Mutating an antibody Fv against an acyl carrier protein

The target is an acyl carrier protein from Burkholderiaceae: MMEVKEVRQCSSEGEAVAWQRVCEQVSELLIIHFGLMDKQVTFATRLDEDLALDSLDLVEFGMVLRDQFQVDLSIEMLRLPYTVGDMASLVAAALAESQEKG

The starting antibody Fv has these heavy-chain and light-chain sequences: VH: QVQLQESGPGLVEPSGTLSLTCAVSGGSIGSNFYWTWVRQTPGTGLEWIGEIDSSGNTNYNPSLKSRVTISVDKSKNQFSLKLSSVIAADTAAYYCARSNTLLLYFKYWGQGTLVTVSS VL: DIQMTQSPSSLSASVGDRVSITCRASQNIYRNLNWYQQKPGKAPKLLINAFATRQSGVPSRVSGSGSGTDFTLTISSLQSEDFATYYCQQGLDVPLTFGQGTKVEIK

A model of the two together, with the target as the first chain:
């Protein structure tokens, strides 16, 4: 019912930004891990206000992300990402750092 | 460490074609990155021109798309910029850069080269 | 296209001062915001990616904060090497766009 009007606009005929793929994976993991199948989860969804996740939930979820993406975000999760998109940006930053080194 | 270096004519006549080459050293142009052109003027500041990946796929700034061609030459480990039908407003410092494919930031830049469109 | 607006356009400061530069995006870019430093005659240098992640070699006095549409670069104790022009850049969507720059000058 509620449209997932993500701000993502691919302005060229080029490829979707990898950040969008990370955001989709993070959203799916959030839905599955916290049982959110009945809720709308978009890039703009607020973790605290919309999903009622607290800091302990986010630390727990950091372990899920570590297993999925092979990145350690435990300290970054303490920065309290605001939206699903913010969390995806943290994951993408960790993955990008690996790309730059590797 | 990856290093980028622009080369090409510094002066182009109006309505001509600006042509620049970026030589990549310390890394392979075949790597999974975006190879990018950015220009800078006092009037427009920093402006992303476009990018090309190692497979030859391109994305161009819509404001320039009709006049821009970016290409890669893997055998020379280089990529290039052509901007056709140039005008005075195309006078700028031109930089090549390498973009991460995940967050689209530019860690490695060439030194830049000034191109003047002289009437 | 996503417009990036920096404030101020320039500022004058002394060594030891705390300075802050703001960057506003015309739409939500989440945390896809990068900061660059540029000195005369040189290419921009990436300082911060993903709004607050410092690049290797960037001193701890340089920090980023913000989210969504509003971001801040802060230099907590300005040093002589920090006098430069600073740019923000959104990394969310093509065309990639930069703020107009903020020149930090010696008072």
């Amino acid at each position: 019912m509620m449209e997932v009007k993500e701000v993502r606009q691919c302005s060229s005929e080029g490829e979707a930004v990898a950040w969008q793929r990370v955001c989709e994976q993070v959203s799916e993991l959030l839905i599955i891990h916290f049982g959110l199948m009945d809720k709308q989860v978009t890039f703009a969804t607020r973790l605290d206000e919309d999903l009622a996740l607290d800091s302990l939930d986010l630390v727990e979820f950091g372990m899920v992300l570590r297993d999925q993406f092979q990145v350690d975000l435990s300290i970054e999760m303490l920065r309290l990402p605001y939206t699903v998109g913010d969390m995806a940006s943290l994951v993408a930053a960790a993955l990008a750092e690996s790309q730059e080194k590797g | 460490q990856v290093q980028l270096q622009e080369s090409g004519p510094g002066l182009v006549e109006p309505s001509g074609t600006l042509s620049l080459t970026c030589a990549v050293s310390g890394g392979s142009i075949g790597s999974n990155f975006y190879w990018t052109w950015v220009r800078q003027t006092p009037g427009t500041g920093l402006e992303w021109i476009g990018e090309i990946d190692s497979s030859g796929n391109t994305n161009y700034n819509p404001s320039l798309k009709s006049r821009v061609t970016i290409s890669v030459d893997k055998s020379k480990n280089q990529f290039s910029l052509k901007l056709s039908s140039v005008i005075a407003a195309d006078t700028a410092a031109y930089y090549c850069a390498r973009s991460n494919t995940l967050l689209l930031y530019f860690k490695y830049w060439g030194q830049g080269t000034l191109v003047t469109v002289s009437s | 296209d996503i417009q990036m607006t920096q404030s101020p356009s320039s500022l004058s400061a002394s060594v030891g001062d705390r300075v802050s530069i703001t960057c506003r995006a015309s739409q939500n870019i989440y945390r896809n915001l990068n900061w660059y430093q540029q000195k005369p005659g040189k290419a921009p240098k990436l300082l911060i990616n993903a709004f607050a992640t410092r690049q290797s070699g960037v001193p701890s006095r340089v920090s980023g904060s913000g989210s969504g549409t509003d971001f801040t670069l802060t230099i907590s104790s300005l040093q002589s090497e920090d006098f430069a022009t600073y740019y923000c850049q959104q990394g969310l969507d093509v065309p990639l766009t930069f703020g107009q720059g903020t020149k930090v000058e010696i008072k």

Residues are numbered sequentially along each chain, not by an antibody numbering scheme. All structures here are computed, and every verdict on binding comes from a prediction of interface quality rather than a measurement.

The site centres on the target's C-terminal helical stretch, from G85 to E100, with W19 and F43 alongside. In the starting model, heavy-chain CDR-H3 lays L102, L103 and Y105 over a largely nonpolar surface of target A18, A92, A93, L95 and A96. Heavy-chain N32, F33, R98, N100 and T101 gather around target Q99 and E100, with R98 forming a salt bridge to the glutamate. Light-chain CDR-L1 covers target W19, F43 and D86. Each variant is compared with the parent sequence, meaning the best design so far, which initially is the starting Fv.

Light-chain A50→T, in CDR-L2, leaves the modelled interface about the same. The alanine only grazes target A93, whereas threonine rests against both S89 and A93. Elsewhere, light-chain R31 gains a hydrogen bond to the backbone of target L80, and heavy-chain Y105 loses contact with target E100. There seems to be room for a slightly larger side chain but no net benefit, and the parent sequence keeps alanine.

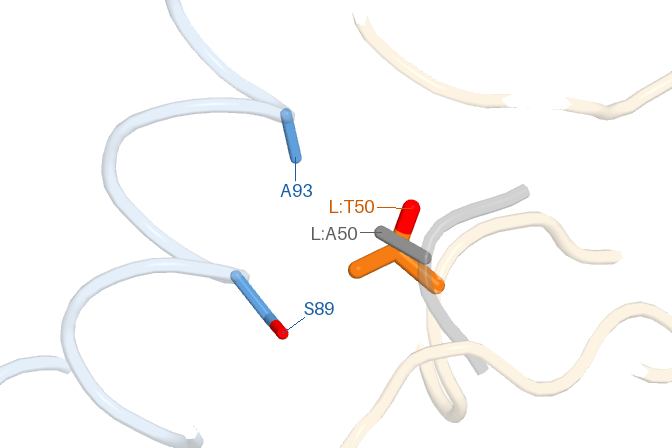
Light-chain A50→T beside target S89 and A93, with the old side chain gray, the new one orange and target residues blue. Each close-up shows one of several predicted models, with close polar atoms joined by dashes; the description keeps to bonds found in a majority of the models.

With heavy-chain F33→Q, the modelled interface deteriorates sharply. This CDR-H1 phenylalanine lies against target Q99 and E100, and the glutamine variant cannot be placed on the target with confidence. Although those target residues have polar tips, their methylene groups offer a surface for a flat ring, which a flexible amide probably covers less well.

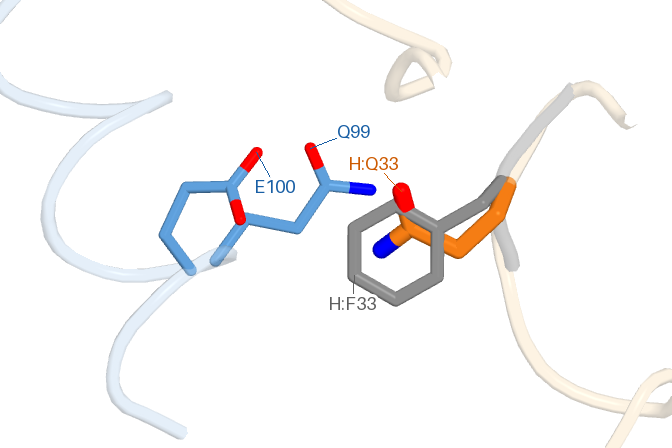
Heavy-chain F33→Q, laid onto the parent's pose, with target Q99 and E100.

Heavy-chain Y108→N also makes the modelled interface deteriorate severely. The tyrosine, at the end of CDR-H3, only brushes target E100, yet without it the prediction finds no reliable binding mode. So slight a contact does not explain the result; the ring may help support the loop.

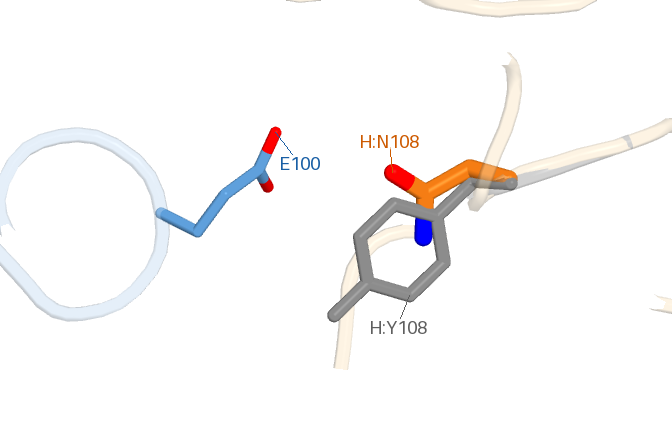
Heavy-chain Y108→N, superimposed on the parent's pose, near target E100.

Heavy-chain F33→R brings a large deterioration in the modelled interface. Arginine might in principle pair with target E100, but the ring's contacts with Q99 and E100 give way to an uncertain pose. Since a neutral and a charged polar replacement both fare badly, the aromatic ring is probably what matters, and phenylalanine stays.

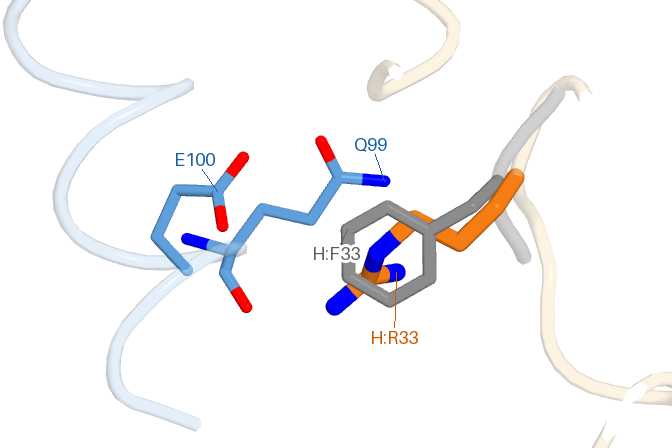
Heavy-chain F33→R, overlaid on the parent's pose, with target Q99 and E100.

After light-chain N32→D, the modelled interface deteriorates. The CDR-L1 asparagine sits against target W19, while the aspartate variant has no dependable placement. The two side chains are nearly the same shape, so charge is the likely cause: a carboxylate is costly to bury beside a tryptophan, especially on a face that already carries target D86.

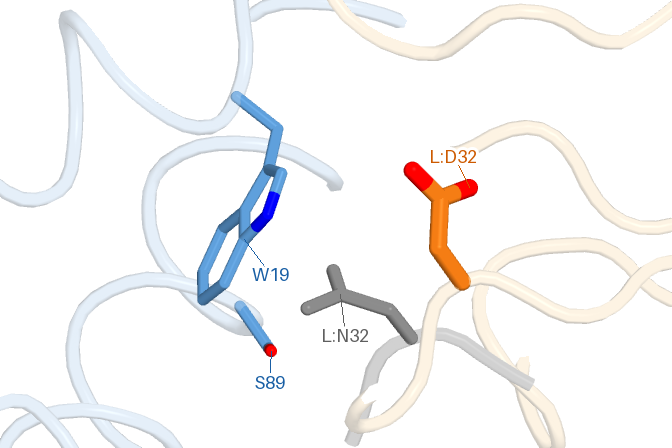
Light-chain N32→D with target W19 and S89.

For heavy-chain Y105→V, the modelled interface deteriorates markedly. The tyrosine reaches from CDR-H3 across target A96 and E100, and with valine the model no longer settles on a convincing complex. A short, branched side chain presumably cannot span that stretch of helix, hydrophobic though it is.

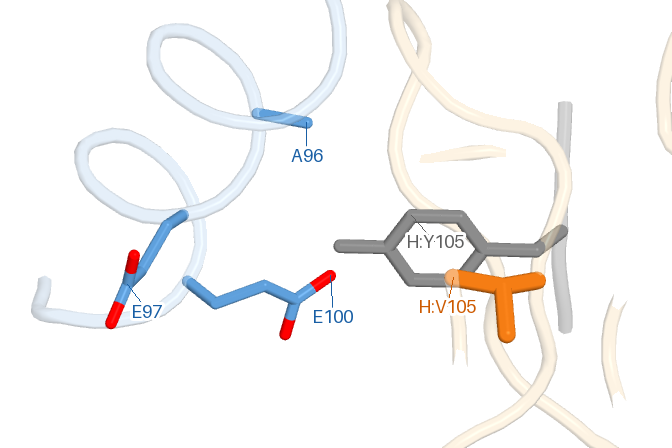
Heavy-chain Y105→V with target A96, E97 and E100.

Light-chain L92→I produces no appreciable change in the modelled interface. The CDR-L3 leucine makes glancing contact with target V17 and W19, and isoleucine sits more fully against W19. Either aliphatic shape appears to serve here, and leucine is retained.

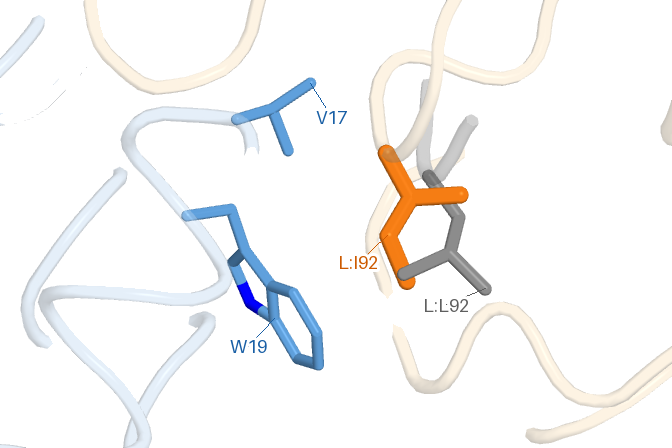
Light-chain L92→I next to target V17 and W19.

The modelled interface holds roughly steady with light-chain Y30→W. Tryptophan keeps the tyrosine's contacts with target W19 and F43 and extends to M2, while heavy-chain L102 picks up target V17. Both rings seem to suit this aromatic patch, but the added contact brings no clear advantage, so the parent sequence is still the starting Fv.

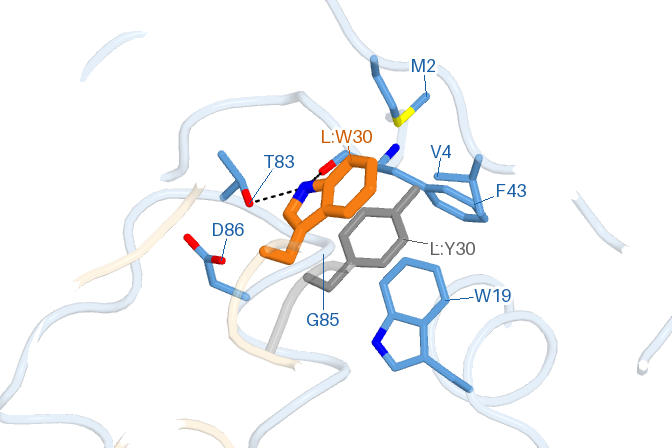
Light-chain Y30→W among target residues including M2, W19, F43 and D86.

With light-chain T53→K, the modelled interface improves. The CDR-L2 threonine has no persistent contact with the target, whereas lysine reaches E97 and forms a salt bridge. Light-chain Y30 also comes to lie against target D86, although light-chain R31 loses its salt bridge to that residue. The gain plausibly comes from giving an unused position the length and charge to meet an acidic side chain. This variant becomes the parent sequence, and K53 is carried forward.

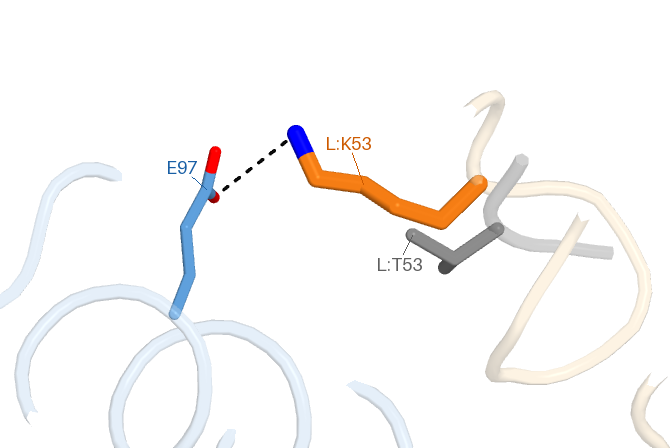
Light-chain T53→K with target E97.

Heavy-chain T101→G causes the modelled interface to deteriorate steeply. In the parent, this CDR-H3 threonine hydrogen-bonds to target Q99 through both backbone and side chain; with glycine, the pose becomes unreliable. Glycine removes the hydroxyl and frees the backbone, so it may cost both a polar contact and the loop shape that presents it.

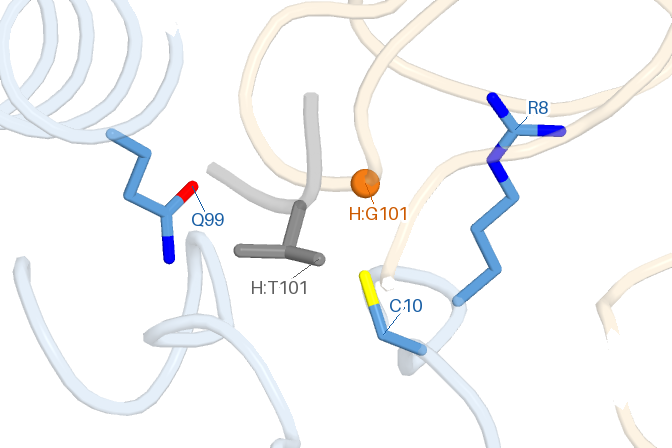
Heavy-chain T101→G with target R8, C10 and Q99.

On light-chain A50→F, the modelled interface deteriorates greatly. The alanine lightly touches target S89 and A93, and the phenylalanine variant yields no trustworthy arrangement. Given that threonine is tolerated, the simplest reading is a narrow gap against the helix that accepts a small side chain but not a ring.

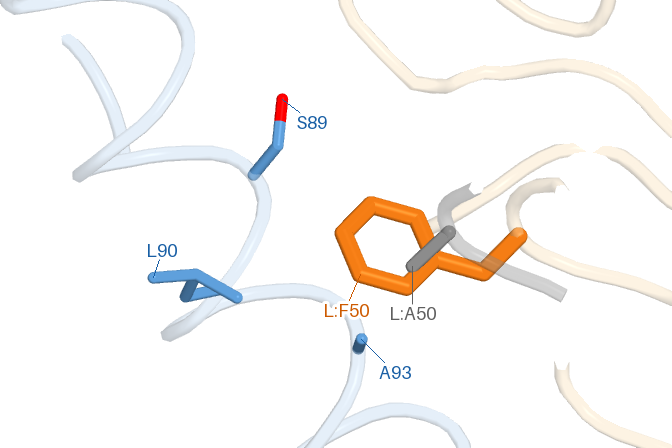
Light-chain A50→F facing target S89, L90 and A93.

The modelled interface deteriorates with heavy-chain L104→F. The CDR-H3 leucine just reaches target R8, and phenylalanine makes no lasting target contact, though light-chain R31 recovers its salt bridge with target D86. These small shifts do not readily account for the decline; the ring may fit less well within the antibody itself.

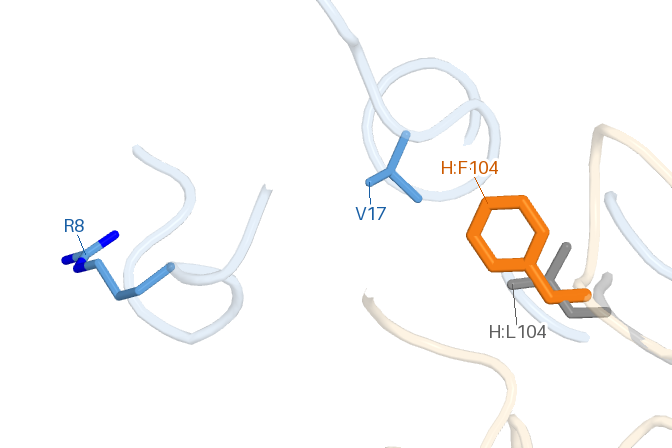
Heavy-chain L104→F near target R8 and V17.

Light-chain R31→T likewise makes the modelled interface deteriorate. In the current parent, the arginine lies along target Y82 and D86 and hydrogen-bonds to Y82 and the backbone of P81. Threonine instead touches and hydrogen-bonds to target S89, and the pose shifts. Light-chain Y30 loses target G85 and D86, and light-chain N32 loses its hydrogen bond to S89. Heavy-chain N100 gains hydrogen bonds to target Q99, E100 and the A96 backbone, apparently without making up the difference. Arginine's reach to the target loop probably helps hold CDR-L1 in place.

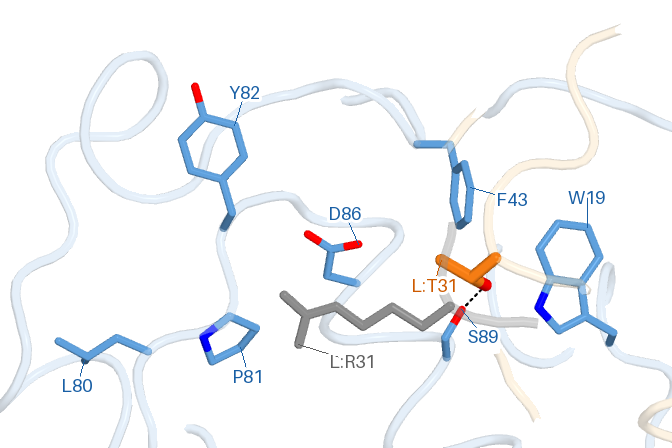
Light-chain R31→T with surrounding target residues, including P81, Y82, D86 and S89.

Under heavy-chain T101→N, the modelled interface deteriorates. Asparagine only skims target A18 and Q99, without the threonine's hydrogen bonds. Heavy-chain N32 also loses its backbone hydrogen bond to target Q99, while light-chain V94 gains contact with target R8. Taken with the glycine result, this suggests that threonine's particular geometry matters and that polarity alone is not enough.

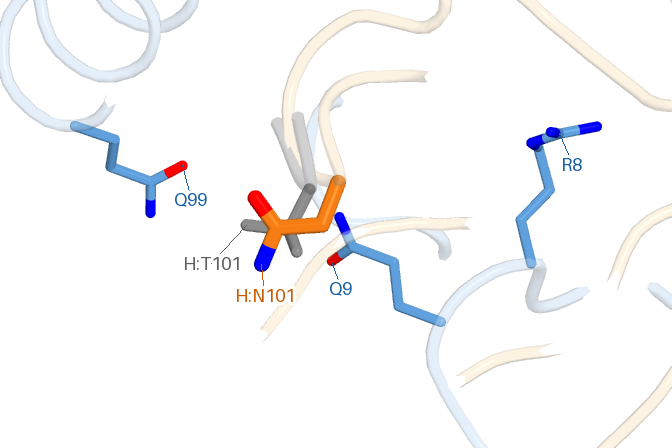
Heavy-chain T101→N with target R8, Q9 and Q99.

With heavy-chain L102→Y, the modelled interface improves substantially. In the parent, this CDR-H3 leucine contacts target L95 and A96. Tyrosine keeps both and spreads over A18, A92 and Q99 as well. Alanines leave a shallow, open surface on a helix, and a broad ring probably fills it more completely than leucine can. The variant becomes the parent sequence, carrying Y102 along with light-chain K53.

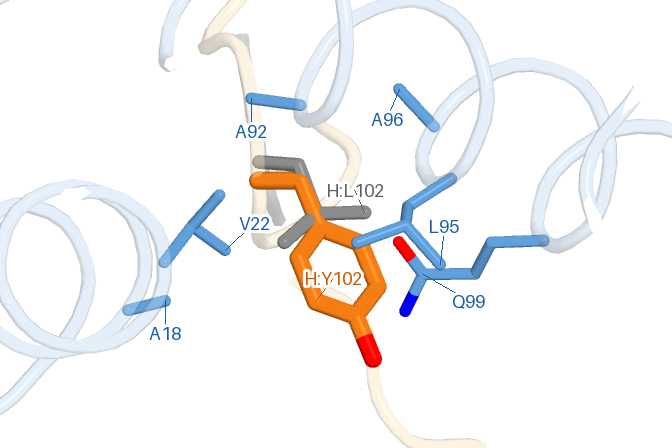
Heavy-chain L102→Y with target A18, V22, A92, L95, A96 and Q99.

Heavy-chain N100→H leads to a major deterioration of the modelled interface. The CDR-H3 asparagine nestles against target A96 and E100, and the histidine variant cannot be positioned with any certainty. The bulkier imidazole may crowd the helix or disturb the loop, so asparagine stays.

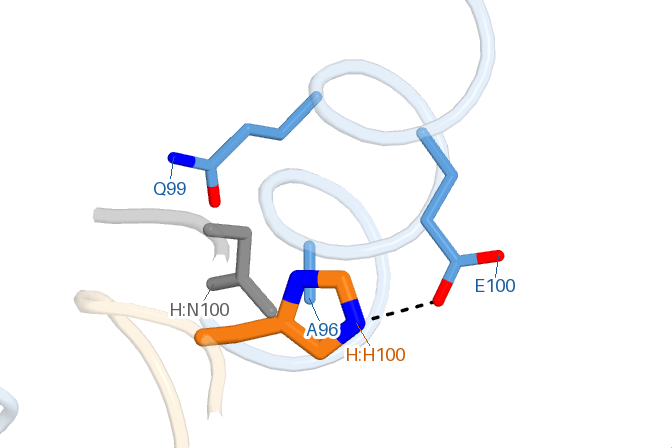
Heavy-chain N100→H with target A96, Q99 and E100.

The best design of the run therefore combines light-chain T53→K with heavy-chain L102→Y. Its interface is confidently predicted and ranks far above the starting one.

Its sequences are: VH: QVQLQESGPGLVEPSGTLSLTCAVSGGSIGSNFYWTWVRQTPGTGLEWIGEIDSSGNTNYNPSLKSRVTISVDKSKNQFSLKLSSVIAADTAAYYCARSNTYLLYFKYWGQGTLVTVSS VL: DIQMTQSPSSLSASVGDRVSITCRASQNIYRNLNWYQQKPGKAPKLLINAFAKRQSGVPSRVSGSGSGTDFTLTISSLQSEDFATYYCQQGLDVPLTFGQGTKVEIK

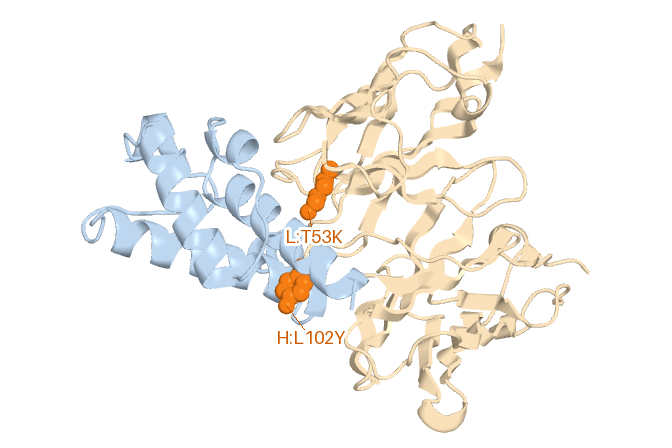
The whole final complex, with the target pale blue, the antibody pale orange and the side chains that differ from the start as orange spheres.

The predictions favor a binder that covers the target's alanine-rich helix with broad rings and meets its acidic residues with long, basic side chains. Heavy-chain Y102 covers the patch around target A18, A92, L95 and A96, with heavy-chain L103 beside it. Around target Q99 and E100, the models prefer aromatic heavy-chain F33 and Y105, compact N100 and hydrogen-bonding T101. Light-chain K53 pairs with target E97 and heavy-chain R98 with E100, while light-chain R31 provides reach toward target Y82 and D86. Near target W19 there is more latitude: tyrosine or tryptophan serves at light-chain 30, and leucine or isoleucine at light-chain 92.

The predictions disfavor polar replacements for heavy-chain F33, shortening heavy-chain Y105 or light-chain R31, glycine or asparagine at heavy-chain 101, and a negative charge at light-chain 32. Rings are not welcome everywhere, faring poorly at light-chain 50 and heavy-chain 100 and 104. Heavy-chain Y108 is also best kept, even though it has so little contact with the target.